# An antibody Fv against the co-chaperonin GroES

The surface that this antibody Fv covered on the bacterial co-chaperonin GroES consisted mostly of loops, bordered by a few strand residues. It offered exposed backbone, scattered charges and small nonpolar patches. None of the binders described here was made or assayed, and all structures and binding effects were computed.

Target sequence: MKIRPLHDRVIVRRMEEEKTSSGGIVIPDTAAEKPIRGEVVAVGNGKILESGEVRALDVKVGDKVLFGKYSGTDVKVESEELLVMREDDIMAVLEG

Starting Fv: VH: QITLKESGPTLVKPTQTLTLTCTFSGFSLSDDGVRVSWIRQPPGKALEWLASILKKNKKVYNPSLKSRLTVTKDTSKNQVVLTMTNMDPVDTATYYCARVLWGNFAYWGQGTLVTVSS VL: DIQMTQSPSSLSTSVGDRVTITCRASQDVYDHLAWYQQKPGKAPKLLIYDASSLQSGVASRFSGSGSGTDFTFTISSLQPEDVATYFCQQNLKTPDTFGQGTKLEIK

The predicted pose of the binder on its target:
């Protein structure tokens, strides 16, 4: 069974590898939120604008992303726990 | 020096509404980056997270208690207020407020024991 | 909800001994694990965050290790002032959940 996110929704898998900062990003531990890492596994068709146009999302399948603890809704798909969130819940894409 | 202090009634009757206030010193709630949580501890039992106020005044609640909880922020008084409706003797606990840093409860108030009894 | 199970529930050892407390999460919490100390009648005090990082102002005899579901808290040489209840907390998923605690006493 597959899950298909609608519009500006994105499916993310939580995914942290080693404790070292992958990609070299350092966020001060005095910040209020500790970001969570994940991988985009599916993307919606895009945000429907007021004009009726569809704007493609700024993330793609396979992207490594950062997001907040309170972002998204947990869902279970064939024993795998995934997150449904909006594009706006994603803080950054890790590149490199 | 950052301090937090809980205040409010120490005794409430079953079905009454509890209102607790957390007052902050050493930092300002007008800073949108400040996150505050309410946590309780029944006597001899584990801590239980209740609610948090996040940036942009976003509020999150423990799902098991969500229908009974309201948390608000009063930046002019540098206070956060917790309201919990329909109190029951099982809600007897020490109630804490805490400032969140890096997802952890880094600064705690001294706590206030609230007893729910006829 | 992610359940946090500590072991042992209580522990009695001597000054100078090495103390080890374990915490198991019911789901993978990666390194989103903190350790707190709570003395009687007092609020908890954060000791360790991110599983192994020492909080500012905390003595170096305290340490944490582990990731995923199995975590260990260690006091390298027990001091008299370390008598307290210690507990873990996961902060990966809402609601935040805490272990039941380990009461540490001196023989």

Residues are numbered sequentially along each chain, not by an antibody scheme. Binder residues are marked heavy or light, and all others belong to GroES.

In the starting model, CDR-H3 lay along the target loop from I27 to P35, while CDR-H1 and CDR-H2 met Y70. The light chain covered R14, E16 and I36 and formed salt bridges with K34, K69 and E81. Each variant was built on and compared with the best design so far, called the parent.

## 1. Heavy W102->K

Heavy W102, in CDR-H3, rested against I27, P28, D29, A31, K34 and P35, and its backbone hydrogen-bonded to those of A31 and A32. Once lysine took its place, the binder was predicted to bind about as before, and the parent was kept.

The lysine preserved the backbone bonds, touched I27 and D29, and formed a salt bridge with D29. That charge pair may have made up for the lost ring contacts.

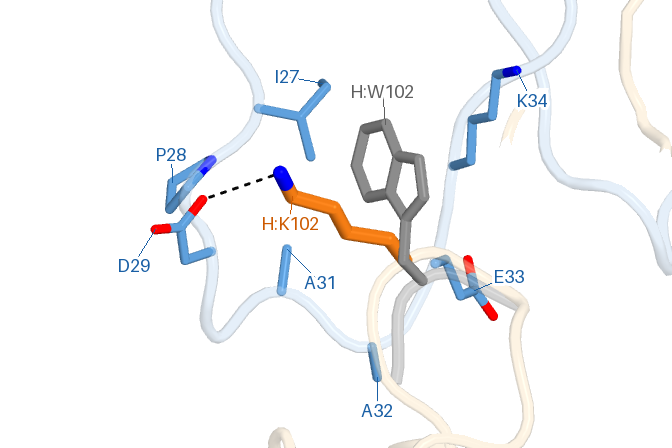
Heavy W102->K beside target residues I27, D29 and K34, with the old side chain gray, the new one orange and the target blue. Dashes in these pictures mark polar contacts in a single prediction; the description keeps to bonds found in a majority of the models.

## 2. Heavy L54->H and heavy V100->L

Heavy L54, in CDR-H2, lay against Y70, and heavy V100, in CDR-H3, grazed A32. With histidine and leucine in these places, modelled binding was looser, and the parent stayed.

The variant could not be placed reliably on the target, so no contacts explained the loss or showed which mutation caused it.

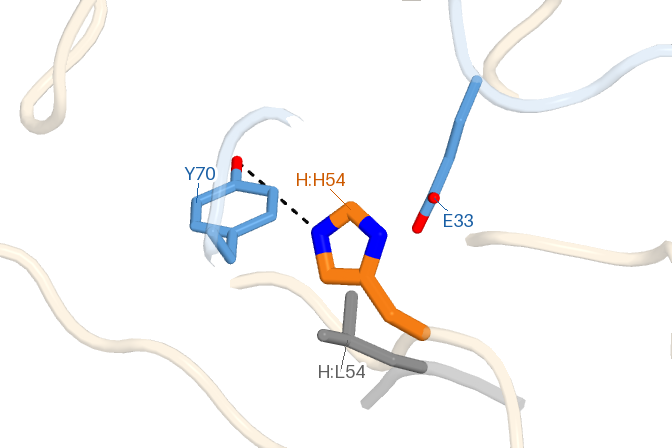
Heavy L54->H with target residues E33 and Y70.

## 3. Heavy L54->V and light S52->N

This variant shortened heavy L54 beside Y70 and replaced light S52, a CDR-L2 residue hydrogen-bonded to K19. It yielded a binder expected to grip about as firmly as the parent, and was not carried forward.

The valine still met Y70, while the asparagine only brushed K19. Elsewhere, the backbone of light N91 gained a hydrogen bond to K69. A smaller aliphatic group seemed adequate beside the tyrosine, at least in this pairing.

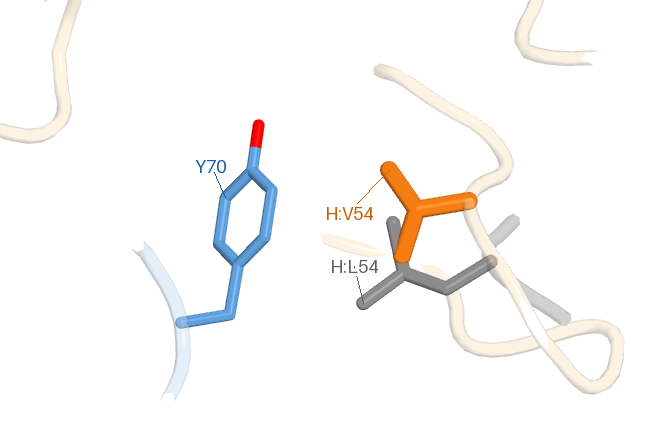
Heavy L54->V with target residue Y70.

## 4. Heavy W102->Q and light A51->Q

Glutamine replaced both heavy W102, which spanned the target loop, and light A51, a CDR-L2 residue without lasting target contact. With both in place, the binder was predicted to hold more loosely, and the pair was dropped.

No dependable model of the complex emerged. Glutamine has neither tryptophan's broad ring nor lysine's charge, which might account for the loss, although the light-chain mutation could also have contributed.

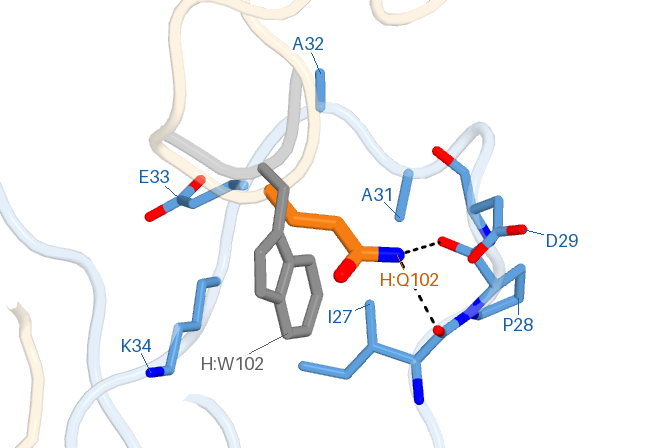
Heavy W102->Q with target residues I27 to D29 and A31 to K34.

## 5. Heavy W102->D and light S52->E

Acidic residues replaced heavy W102, on the target loop, and light S52, the partner of K19. For this pair, computed binding was weaker, and the parent was retained.

The binding geometry was uncertain. An aspartate could have been repelled by D29, with which lysine had paired, but its effect was not separated from that of the glutamate.

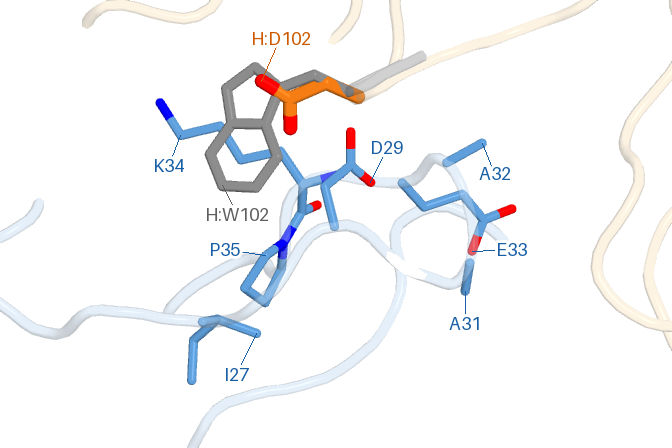
Heavy W102->D with target residues I27, D29 and A31 to P35.

## 6. Light S52->N

Light S52, hydrogen-bonded to K19, was now changed to asparagine alone. The mutation yielded a predicted grip much like that of the parent, which stayed in place.

The asparagine made no persistent contact, and light D31 no longer sat near the like-charged E16. The bond to K19 appeared to be worth little.

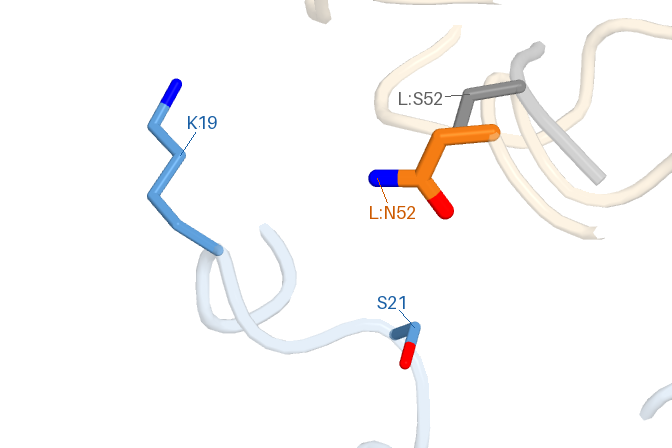
Light S52->N with target residues K19 and S21.

## 7. Heavy L54->Y and heavy V100->A

Heavy L54, against Y70, grew to tyrosine, while heavy V100, just within reach of A32, shrank to alanine. Once both mutations were made, the binder was expected to bind more loosely, and neither was kept.

The model settled on no trustworthy arrangement. Crowding near Y70 and a cavity beneath CDR-H3 were both conceivable causes.

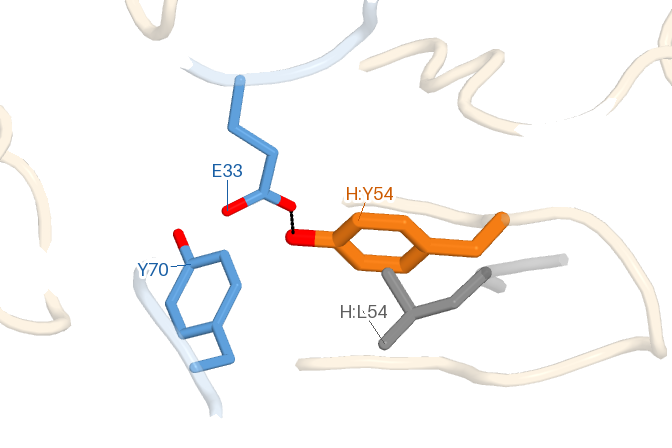
Heavy L54->Y with target residues E33 and Y70.

## 8. Heavy G103->N

Heavy G103, in CDR-H3, made a backbone-to-backbone hydrogen bond with A32. With asparagine here, predicted binding was tighter, and the variant became the parent.

The asparagine bonded to the backbone of K34, and the backbone of light N91 bonded to K69. The glycine's bond to A32 disappeared, as did the packing of heavy R35 against A32 and the backbone bond from heavy W102 to A31. An amide suits exposed loop backbone because it can both donate and accept hydrogen bonds, and the new bonds probably outweighed these losses.

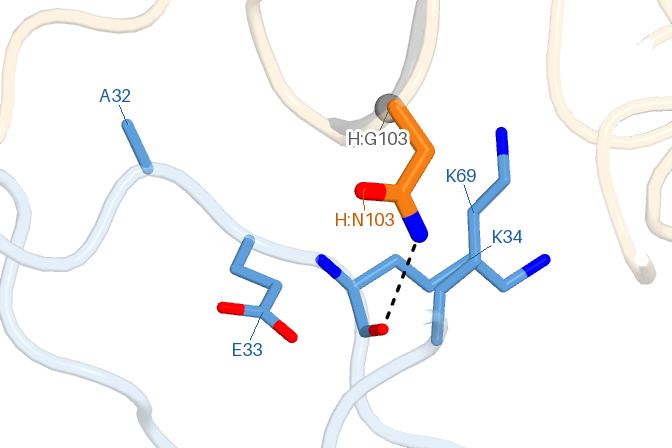
Heavy G103->N with target residues A32, E33, K34 and K69.

## 9. Light H32->F and light L33->F

In CDR-L1, light H32 hydrogen-bonded to E16 and leaned on K34, while light L33 had no regular contact with the target. Phenylalanine at both positions yielded a binder modelled to grip more firmly, and it became the parent.

Light F32 gave up the bond to E16 and lay against K34 and I36. Light Y30 gained contact with M15, and the backbone of light D31 bonded to K34. The isoleucine and the lysine's hydrocarbon stem plausibly favored a nonpolar ring. Light F33 stayed out of contact but may have helped shape the loop, so the gain belonged to the pair.

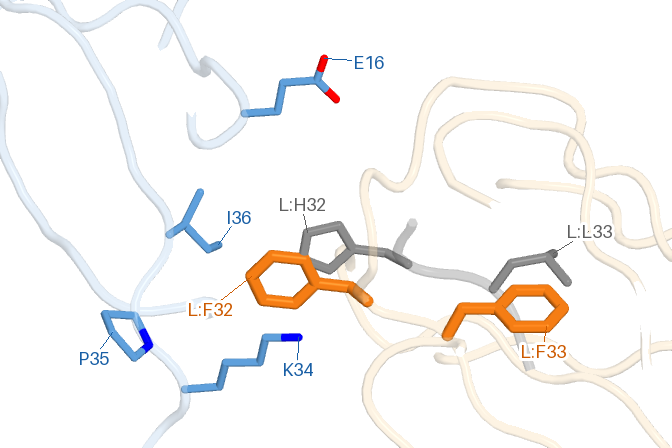
Light H32->F and light L33->F with target residues E16, K34, P35 and I36.

## 10. Heavy R35->I and heavy L101->E

Heavy R35, in CDR-H1, bonded to the backbone of A32 and touched E33, while heavy L101, in CDR-H3, rested on A31. Once isoleucine and glutamate were introduced, the binder was predicted to bind more tightly, and both were carried forward.

Heavy I35 nestled among A32, E33 and Y70, and heavy E101 met T30. Heavy W102 recovered its contact with D29 and its backbone bond to A31, and heavy N103 gained a backbone bond to A32. Together, the mutations may have let CDR-H3 sit closer to the target loop.

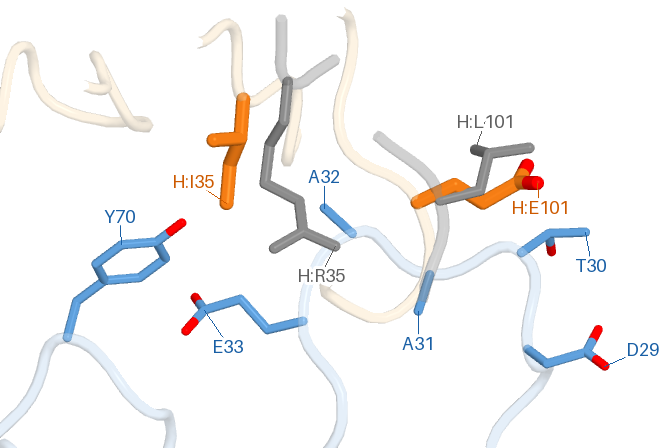
Heavy R35->I and heavy L101->E with target residues D29 to E33 and Y70.

## 11. Heavy K58->L and light F32->Q

In the parent, heavy K58 of CDR-H2 hydrogen-bonded to the backbone of Y70, and light F32 covered K34 and I36. With leucine and glutamine substituted, computed binding was far looser, and the variant was set aside.

The leucine lost touch with the target, and the glutamine kept only K34. Light D31 lost its backbone bond to K34, and light L92 parted from I36. New contacts from heavy N103 to E33 and light N91 to K69 apparently could not offset the damage at two separate sites.

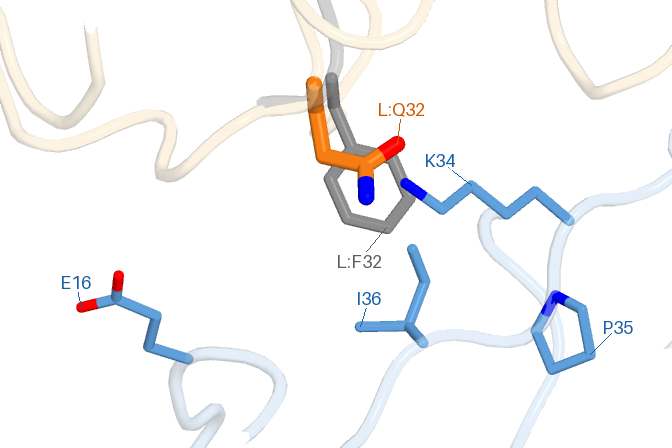
Light F32->Q with target residues E16, K34, P35 and I36.

## 12. Heavy L54->F and light F32->M

Phenylalanine replaced heavy L54 against Y70, and methionine replaced light F32 against K34 and I36. The pair yielded a binder expected to grip less firmly, so the parent remained.

Both new residues kept their predecessors' partners, but the backbone bond from light D31 to K34 was lost. A flexible methionine may have supported CDR-L1 less well, or the larger ring may have fitted poorly beside Y70.

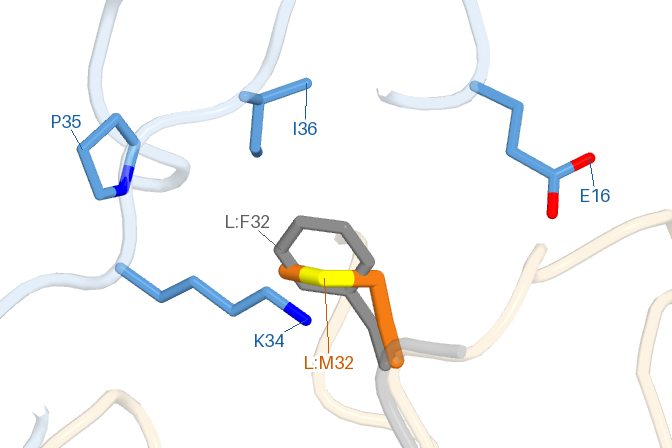
Light F32->M with target residues E16, K34, P35 and I36.

## 13. Heavy L54->F and light F32->Y

Heavy L54, beside Y70, again became phenylalanine, and light F32, over K34 and I36, became tyrosine. With these in place, the binder was predicted to bind more loosely, and the parent was kept.

Heavy F54 still touched Y70. Light Y32 retained K34 and I36, reached P35 and hydrogen-bonded to its backbone, so the contacts did not explain the decline. Heavy F54, shared with the previous variant, was a possible cause but was never tried alone.

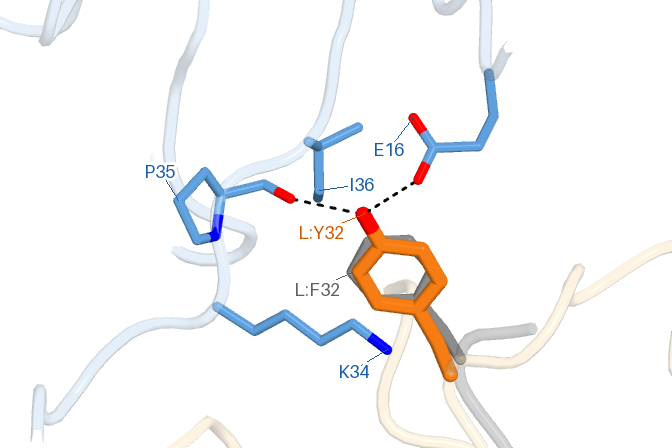
Light F32->Y with target residues E16, K34, P35 and I36.

## 14. Light S52->D

In this parent, light S52 no longer made consistent contact with the target. With aspartate there, modelled binding was about the same, and the mutation was not retained.

The aspartate only skimmed K19 despite their opposite charges. The position was probably too peripheral for the attraction to matter.

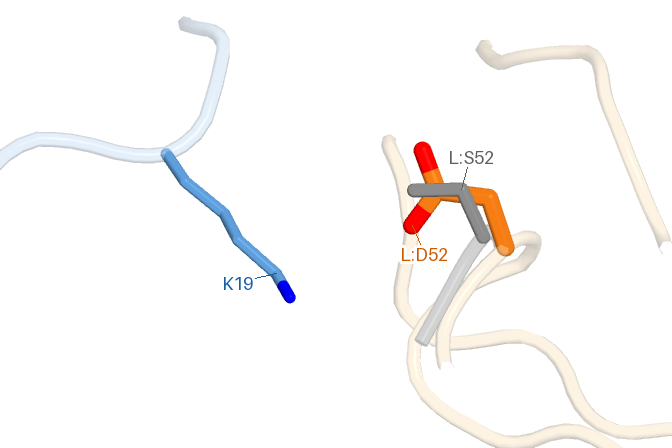
Light S52->D with target residue K19.

## 15. Heavy V100->K and light L92->M

Heavy V100 made glancing contact with A32, and light L92, in CDR-L3, sat against R14 and I36. Lysine and methionine yielded a binder predicted to grip far less firmly, and both were discarded.

The lysine hydrogen-bonded to Y70 but brought its positive charge close to K69. The methionine left R14 and only grazed I36 and K69, while light T94 lost contact with Y70. Repulsion and poorer packing may both have contributed.

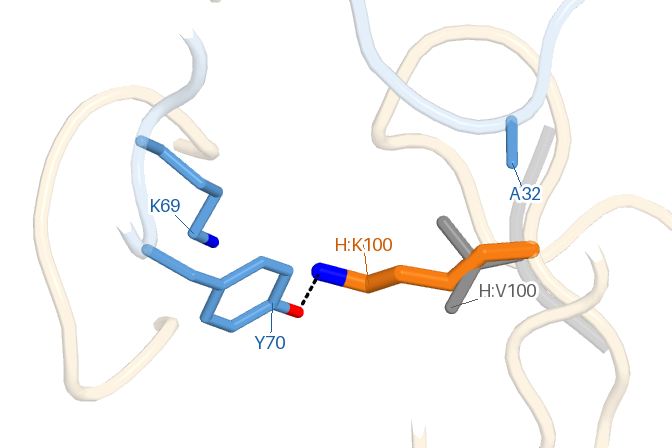
Heavy V100->K with target residues A32, K69 and Y70.

## 16. Heavy I35->K and light L92->P

Heavy I35 lay among A32, E33 and Y70, and light L92 covered R14 and I36. Once they became lysine and proline, the binder was expected to bind far more loosely, and the parent stood.

No reliable bound structure was obtained. A charge might have been costly in the isoleucine's snug site, and proline could have distorted CDR-L3.

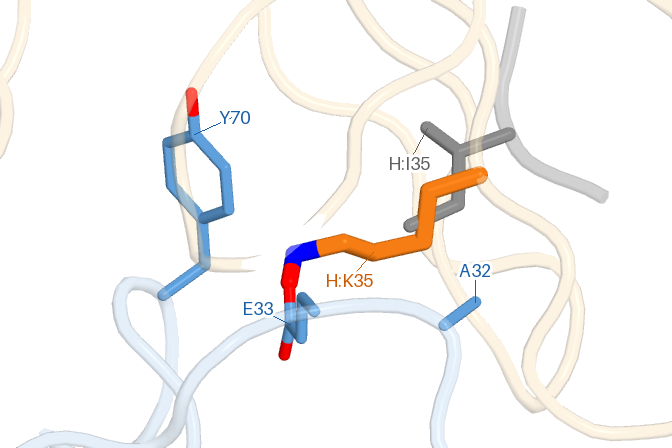
Heavy I35->K with target residues A32, E33 and Y70.

## 17. Heavy I35->V and light D31->Y

Heavy I35, touching A32, E33 and Y70, was trimmed to valine. Light D31 of CDR-L1, which held K34 by a salt bridge and a backbone hydrogen bond, became tyrosine. For this pair, predicted binding was far weaker, and the parent was kept.

The complex could not be modelled with confidence. Removing a charge partner of K34 was chemically the larger change, but a cost from the shorter valine could not be excluded.

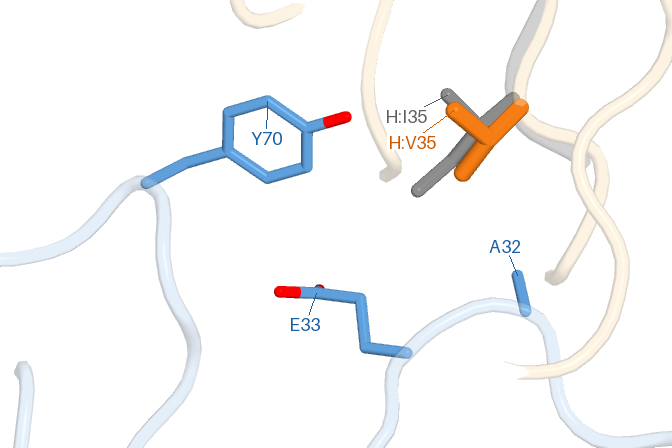
Heavy I35->V, laid onto the parent's pose, with target residues A32, E33 and Y70.

## The final design and what GroES favored

The best design was variant 10, which carried heavy R35->I, heavy L101->E, heavy G103->N, light H32->F and light L33->F. It was predicted to bind far better than the starting Fv, with moderate confidence in the modelled interface.

Final Fv: VH: QITLKESGPTLVKPTQTLTLTCTFSGFSLSDDGVIVSWIRQPPGKALEWLASILKKNKKVYNPSLKSRLTVTKDTSKNQVVLTMTNMDPVDTATYYCARVEWNNFAYWGQGTLVTVSS VL: DIQMTQSPSSLSTSVGDRVTITCRASQDVYDFFAWYQQKPGKAPKLLIYDASSLQSGVASRFSGSGSGTDFTFTISSLQPEDVATYFCQQNLKTPDTFGQGTKLEIK

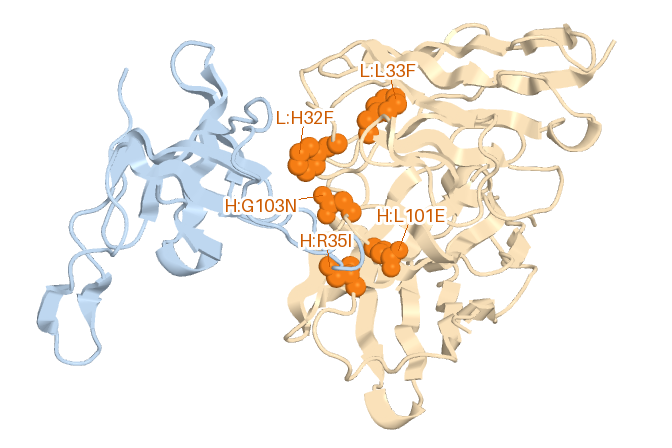
The whole final complex, with GroES pale blue, the binder pale orange and the side chains that differ from the start as orange spheres.

The predictions favored a binder that followed the backbone of the target loop from I27 to P35. Heavy W102 supplied a broad surface and backbone bonds, although lysine served about as well in the starting design. An amide at heavy 103, reaching the backbone of K34, was the only gain traced to a single mutation. Isoleucine at heavy 35 and glutamate at heavy 101 were favored together.

Around that loop, the preferred design combined nonpolar cover with matched charges. Light F32, introduced with light F33, covered K34 and I36, and light L92 covered R14 and I36. Acidic light D31 and light D50 paired with K34, light D96 with K69, and basic light K93 with E81. Y70 was met by aliphatic residues at heavy 35, 54 and 60, with heavy K58 bonded to its backbone. Asparagine or aspartate at light 52 made little difference.

The predictions disfavored variants with rings at heavy 54, glutamine or aspartate at heavy 102, or substitutions at heavy 100, notably a positive charge near K69. The same held for variants that replaced heavy I35, heavy K58, light D31, light F32 or light L92. All of these losses came from paired mutations, so they warned more firmly against the combinations than against any one residue.